The starting design was an 85-residue minibinder modelled against a ricin B lectin domain-containing protein from Streptomyces. It laid its first and second helices against the target's N-terminal helix and nearby loops.

Target sequence: MTARQLANALSTRVNAQLKNVATGKCADLPAFEEGSVDGPVSQYNCRPTTKDNQLWDLEVADPDGGPGGASLFVIRNRKDGLCMDLPRYGSVAAGTKVTEYHCRPAADNQLWWLDPRSGGHWIRNAASDLCMSVVGGSSAGNDARLQVARCGSGTGEQRWSVVSVVKPS

Starting design: SEQELIDEIAEIWTEIAQEQLAAWKYSLKESGKAGSITPKSVRKAVRKIVKEHLKGLKIAAKYFGIDEKKLIKRYLKLVKKAFKQ

Here is the predicted structure of the unmutated complex.
Amino acid sequence: MTARQLANALSTRVNAQLKNVATGKCADLPAFEEGSVDGPVSQYNCRPTTKDNQLWDLEVADPDGGPGGASLFVIRNRKDGLCMDLPRYGSVAAGTKVTEYHCRPAADNQLWWLDPRSGGHWIRNAASDLCMSVVGGSSAGNDARLQVARCGSGTGEQRWSVVSVVKPS
Amino acid sequence: SEQELIDEIAEIWTEIAQEQLAAWKYSLKESGKAGSITPKSVRKAVRKIVKEHLKGLKIAAKYFGIDEKKLIKRYLKLVKKAFKQ
Repeated sequence: MTARQLANALSTRVNAQLKNVATGKCADLPAFEEGSVDGPVSQYNCRPTTKDNQLWDLEVADPDGGPGGASLFVIRNRKDGLCMDLPRYGSVAAGTKVTEYHCRPAADNQLWWLDPRSGGHWIRNAASDLCMSVVGGSSAGNDARLQVARCGSGTGEQRWSVVSVVKPS
Repeated sequence: SEQELIDEIAEIWTEIAQEQLAAWKYSLKESGKAGSITPKSVRKAVRKIVKEHLKGLKIAAKYFGIDEKKLIKRYLKLVKKAFKQ
């Protein structure tokens, strides 16, 4: 694990695209504008110029509460201020779709941690210990839903890059 | 060497601090609150960023088996330099 991968896993990251390593697409709200409470999260072509809909803040909620002292984040969409969520309390089944909900950093189904892997990170749900993935696998296209799946399953669609689009001047 | 790794980690976390401050300023400007960006509020924002980073740097020092005090000292020096301008 590189020093940069660990820094990405431990620090708040802002104005970021979450780019899927396998599909080359970014976590997105399927509408051009705001999403909605209980609304879907999907992937689409990465578009830095339309960025509020595809821009997320990974905000540290618990700096060392994850496995092995990993930081736990909420993942907030900059367009509508809602957080990535798994519906229901506690552990959910593989295949559960990712939605948006009001940000609840004390709620365990909105807490994620980054687990560095070759070429990216697994985005792991703390409560379920499942990995953020794309419905349809590594060949999935635009508008494919995000889901959680057993970590290590699939053909690489569980690896994500955190790409910041706001640079210091 | 240990010192080379200390320098690399401190530089990366300083870069992240600069990105975080820039994003904080950008968010205020986009919401019509550019007037909230003052020397006092910038210092407060930097202190909050640094406080979060000190916790992460402790974890990084343990992971890489390097001296925590040397790492934090190097990071604080770089951050002070970066934000004096």

Every structure and effect on binding described here was computed, and should be read as a plausible estimate that no experiment has checked.

On helix 1 of the binder, Glu8, Ile12, Trp13 and Ile16 covered a stretch of the target running from Ala3 to Arg13. Binder Glu15 and Glu19 formed salt bridges with target Arg4 and Arg13, and binder Gln20 hydrogen-bonded to the backbone of target Thr12. On helix 2, Ile59, Tyr63 and Phe64 met the target's Met1, Ala3, Leu6 and Leu10. Each mutant was made from the best design so far, the incumbent, and compared with it.

Glu19His, in helix 1, came out far behind the starting design in the prediction. The glutamate had paired with target Arg13 and rested against Pro168, whereas the mutant could not be placed on the target with confidence. A mostly neutral histidine would be a poor substitute for a carboxylate facing arginine.

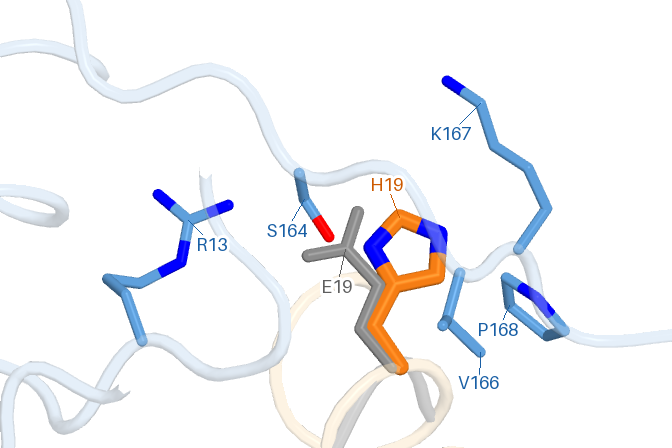
Glu19His overlaid on the earlier pose near target Arg13 and Pro168, with the old side chain in gray, the new one in orange and target residues in blue. The close-ups each come from a single predicted structure, whose polar contacts are dashed; the discussion ignores those that don't recur across predictions.

Glu8Arg, near the start of the same helix, gave a large predicted loss. Glu8 had lain against target Ala3, and with arginine there no reliable pose emerged. The reversed charge may have been repelled by the neighbouring target Arg4.

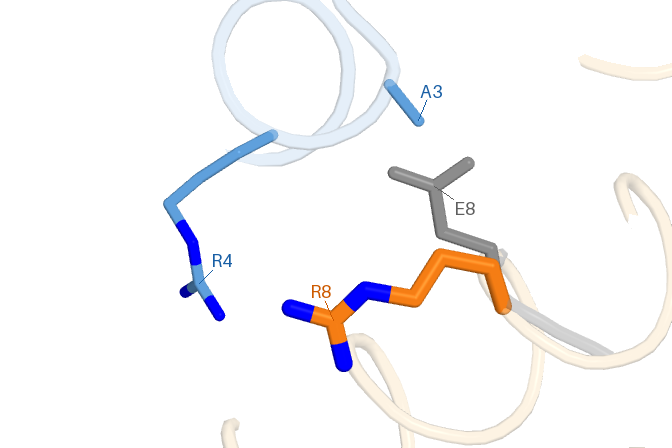
Glu8Arg overlaid on the earlier pose, with target Ala3 and Arg4.

With Glu52Leu in helix 2, the mutant fell behind in the prediction. Glu52 had hydrogen-bonded to target Thr12, including its backbone, while leucine touched Val14 in a shifted pose. Binder Gln20 moved its backbone bond from Thr12 to Ser11, and binder Lys55 found target Glu59, but the salt bridge from binder Glu19 to Arg13 broke. The new contacts apparently did not repay the disrupted polar ones, and the starting design was kept.

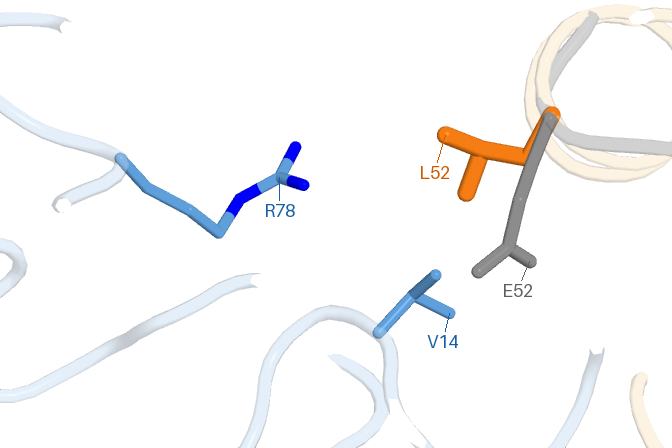
Glu52Leu with the old binder laid onto the new pose, beside target Val14 and Arg78.

Ala60Ser, also in helix 2, produced a predicted gain and was carried into the new incumbent. Both alanine and serine only grazed target Leu6 and Leu10. Elsewhere, binder Glu52 lost a hydrogen bond to Thr12 and binder Phe64 lost touch with Leu6, so the contacts did not explain the gain.

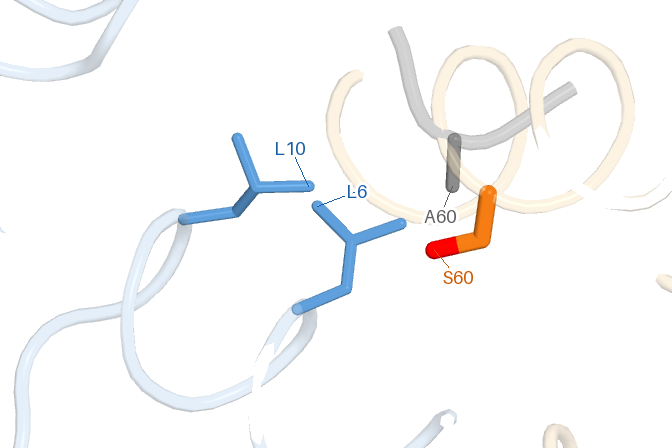
Ala60Ser beside target Leu6 and Leu10.

The Gln18Arg mutant came out behind this incumbent in the prediction. Gln18, in helix 1, had only brushed target Pro168, and arginine found no lasting partner, although binder Lys55 gained a contact with target Pro63. Added positive charge beside the acidic Glu15 and Glu19 may have competed with the target's arginines, but the contacts showed no clear cause.

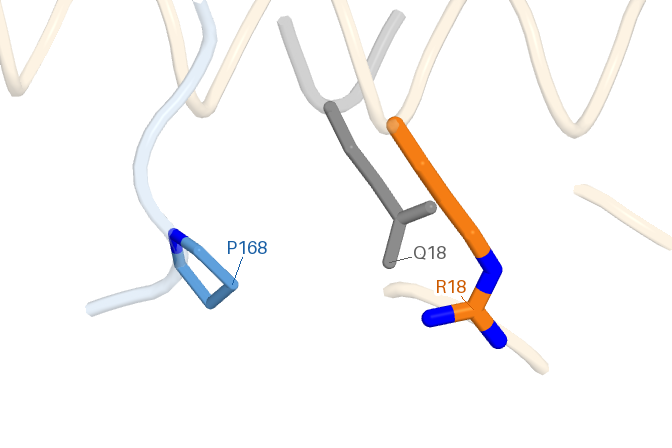
Gln18Arg near target Pro168.

Tyr63Lys came out ahead in the prediction and was retained alongside Ser60. Like the tyrosine, the lysine lay against target Met1 and Leu6 from helix 2, and binder Ile9 now reached Ala3. The aromatic ring thus seemed dispensable. Lysine's methylene groups can cover a hydrophobic edge while its amino group stays in water, which may have suited this end of the interface.

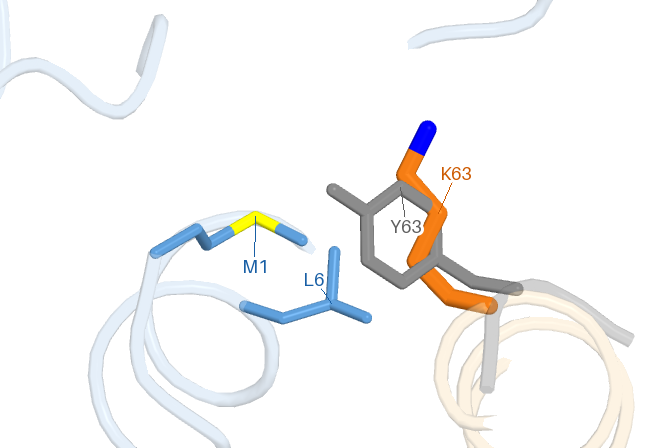
Tyr63Lys beside target Met1 and Leu6.

A large predicted loss followed Glu30Ile in helix 1. Neither side chain made persistent contact with the target. Binder Phe64 left Thr2, while binder Ser27 and Glu52 gained hydrogen bonds to target Arg78 and Thr12. These changes did not account for the size of the loss, although a β-branched hydrophobic residue may have been less favorable for the binder's own helix.

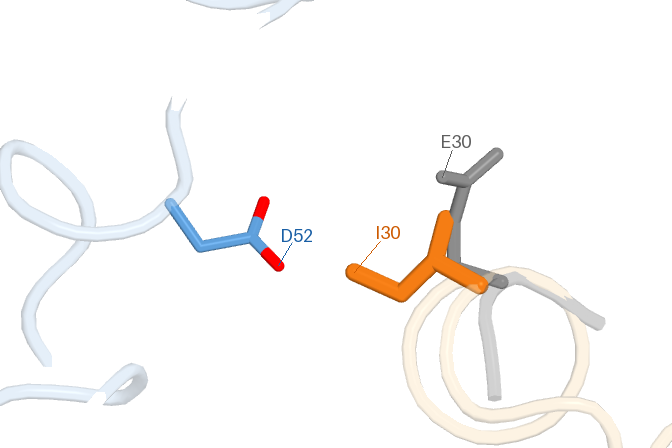
Glu30Ile with the old binder laid onto the new pose, near target Asp52.

Ser27Gly, one turn earlier, also finished behind in the prediction. The serine had no stable target partner, and glycine made only a glancing approach to Arg78. Binder Glu52 regained its bond to Thr12, but binder Lys55 traded its salt bridge with target Asp64 for a contact with Pro63, and Phe64 again left Thr2. Glycine's flexibility may have loosened helix 1 enough to disturb these distant contacts.

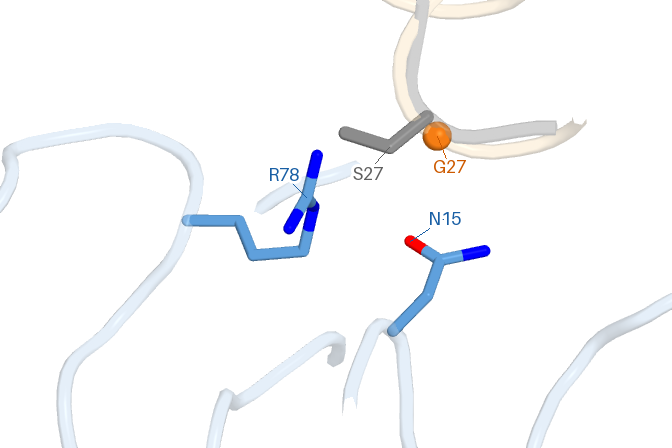
Ser27Gly with the old binder laid onto the new pose, near target Asn15 and Arg78.

Lys55Arg, in helix 2, brought a predicted gain and joined Ser60 and Lys63 in the incumbent. Lysine had lain against target Asp64 and formed a salt bridge with it. Arginine kept the contact without that bridge and hydrogen-bonded to the backbone of target Pro63 and Gly69. Its guanidinium group can donate bonds in several directions, which probably suited the exposed carbonyls of this loop.

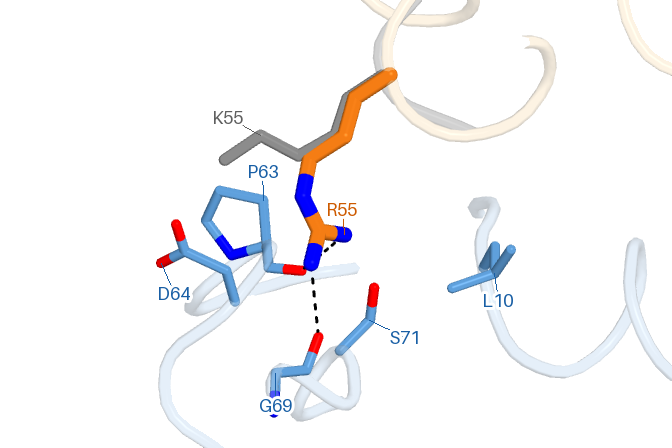
Lys55Arg with target Pro63, Asp64 and Gly69.

Arg55Glu left the mutant far behind in the prediction. In place of arginine's hold on the target loop, there was no dependable binding pose. Glutamate cannot donate hydrogen bonds to backbone carbonyls, and its charge would be expected to oppose target Asp64.

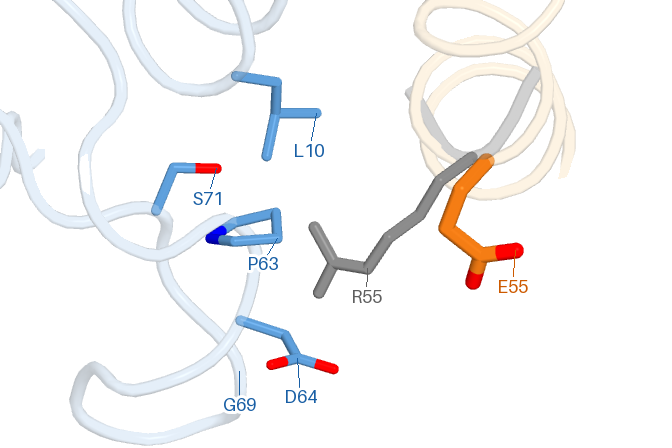
Arg55Glu overlaid on the earlier pose, with target Pro63, Asp64 and Gly69.

For Arg55Met, the predicted loss was likewise large. Methionine rested against target Pro63 and Asp64 but made none of arginine's backbone bonds. On helix 1, Ile16 moved from target Arg13 to Ala7 and Ser11, Ile9 left Ala3, and Glu19 lost a hydrogen bond it had been making to target Ser164. A long side chain seemed insufficient here without a positively charged, bond-donating tip.

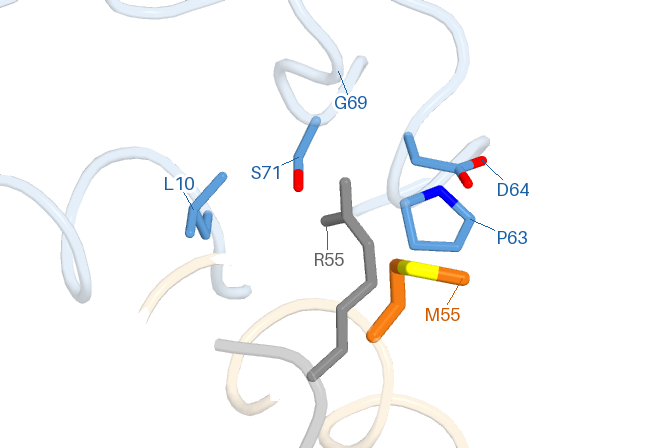
Arg55Met with target Pro63, Asp64 and Gly69.

Gln20Ser, in helix 1, came out far behind in the prediction. Glutamine had bonded to the backbone of target Thr12, and the serine mutant's placement was uncertain. Although serine can also form hydrogen bonds, it was probably too short to span the gap.

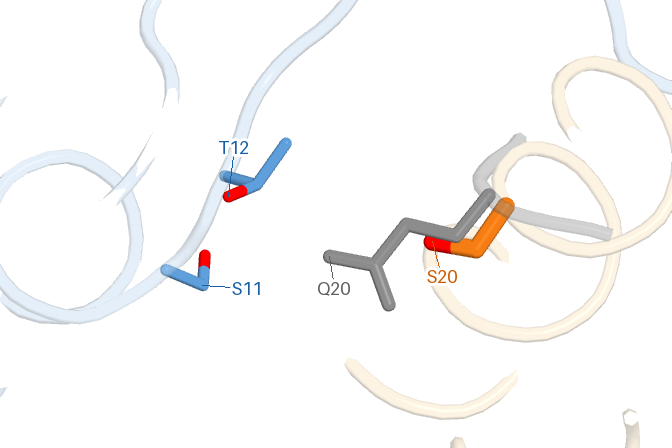
Gln20Ser overlaid on the earlier pose, with target Ser11 and Thr12.

The substitution Phe64Glu in helix 2 caused a large predicted loss. The phenyl ring had covered target Thr2 and Ala3, and no convincing complex was obtained with glutamate. Removing this nonpolar cover and putting a charge against the start of the target helix was a likely cause.

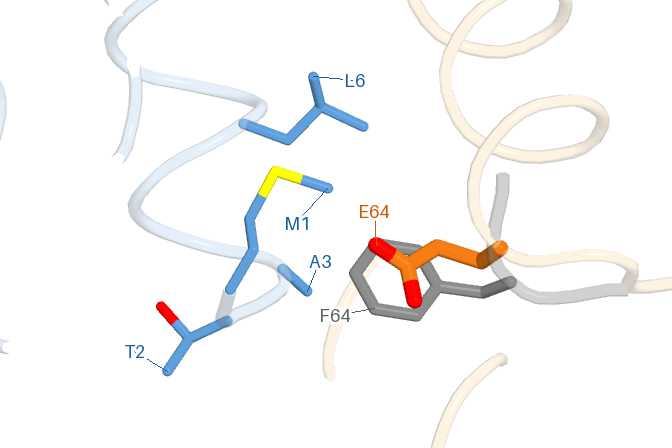
Phe64Glu overlaid on the earlier pose, with target Met1, Thr2, Ala3 and Leu6.

Glu19Gly, too, ended far behind in the prediction. The incumbent's glutamate had engaged target Arg13 through a salt bridge and Ser164 through a hydrogen bond, while the mutant had no well-defined pose. Glycine may also have weakened the helix, but the similar result with histidine pointed to the missing carboxylate as the shared cause.

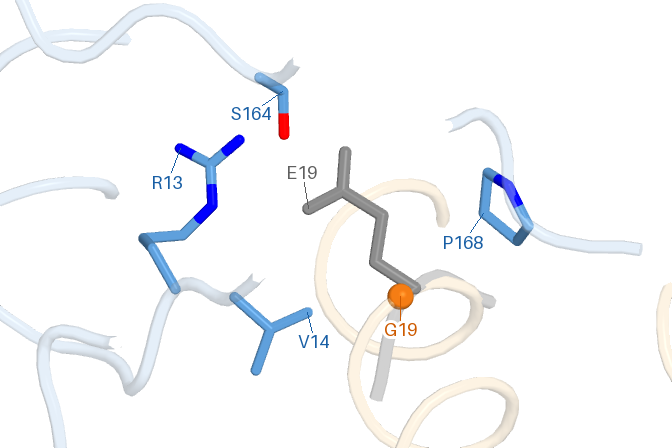
Glu19Gly overlaid on the earlier pose, with target Arg13 and Ser164.

Arg55Pro resulted in a large predicted loss. Arginine's bonds to target Pro63 and Gly69 vanished, and proline made no sustained target contact. The pose shifted, and binder Phe64 lost Thr2. Besides lacking a charged donor group, proline probably distorted helix 2.

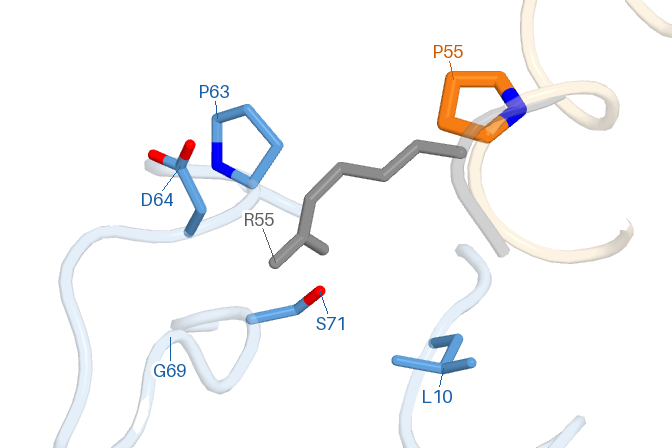
Arg55Pro with target Pro63, Asp64 and Gly69.

The best design overall therefore carried Lys55Arg, Ala60Ser and Tyr63Lys. It came out far ahead of the starting design in the prediction, with a confidently modelled interface.

Final design: SEQELIDEIAEIWTEIAQEQLAAWKYSLKESGKAGSITPKSVRKAVRKIVKEHLRGLKISAKKFGIDEKKLIKRYLKLVKKAFKQ

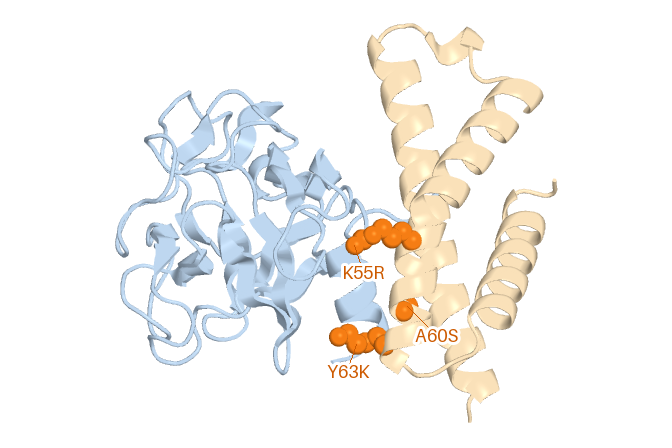
The final complex, with the target in pale blue, the binder in pale orange and the side chains that differ from the start as orange spheres.

For this target, the predictions favored a nonpolar surface along the N-terminal helix, bordered by specific polar contacts. Binder Ile9, Ile12, Trp13, Ile16, Ile59 and Phe64 supplied that surface, although only Phe64 was tested by substitution. The preferred polar residues were glutamate at 19 for target Arg13 and Ser164, glutamine at 20 to reach the Thr12 backbone, and arginine at 55 for the loop bearing Pro63, Asp64 and Gly69. Binder Glu15, also untested, paired with target Arg4. At the edge near target Met1, Leu6 and Leu10, lysine was favored over tyrosine at binder position 63, and serine over alanine at 60 for reasons that remained unclear. The predictions argued against arginine at 8 or 18, glutamate at 64, a shorter side chain at 20, and loss of the charge at 19 or 55. They also disfavored hydrophobic replacements for Glu30 and Glu52, and glycine or proline at the helical positions tried, even where the original residue made no steady contact with the target.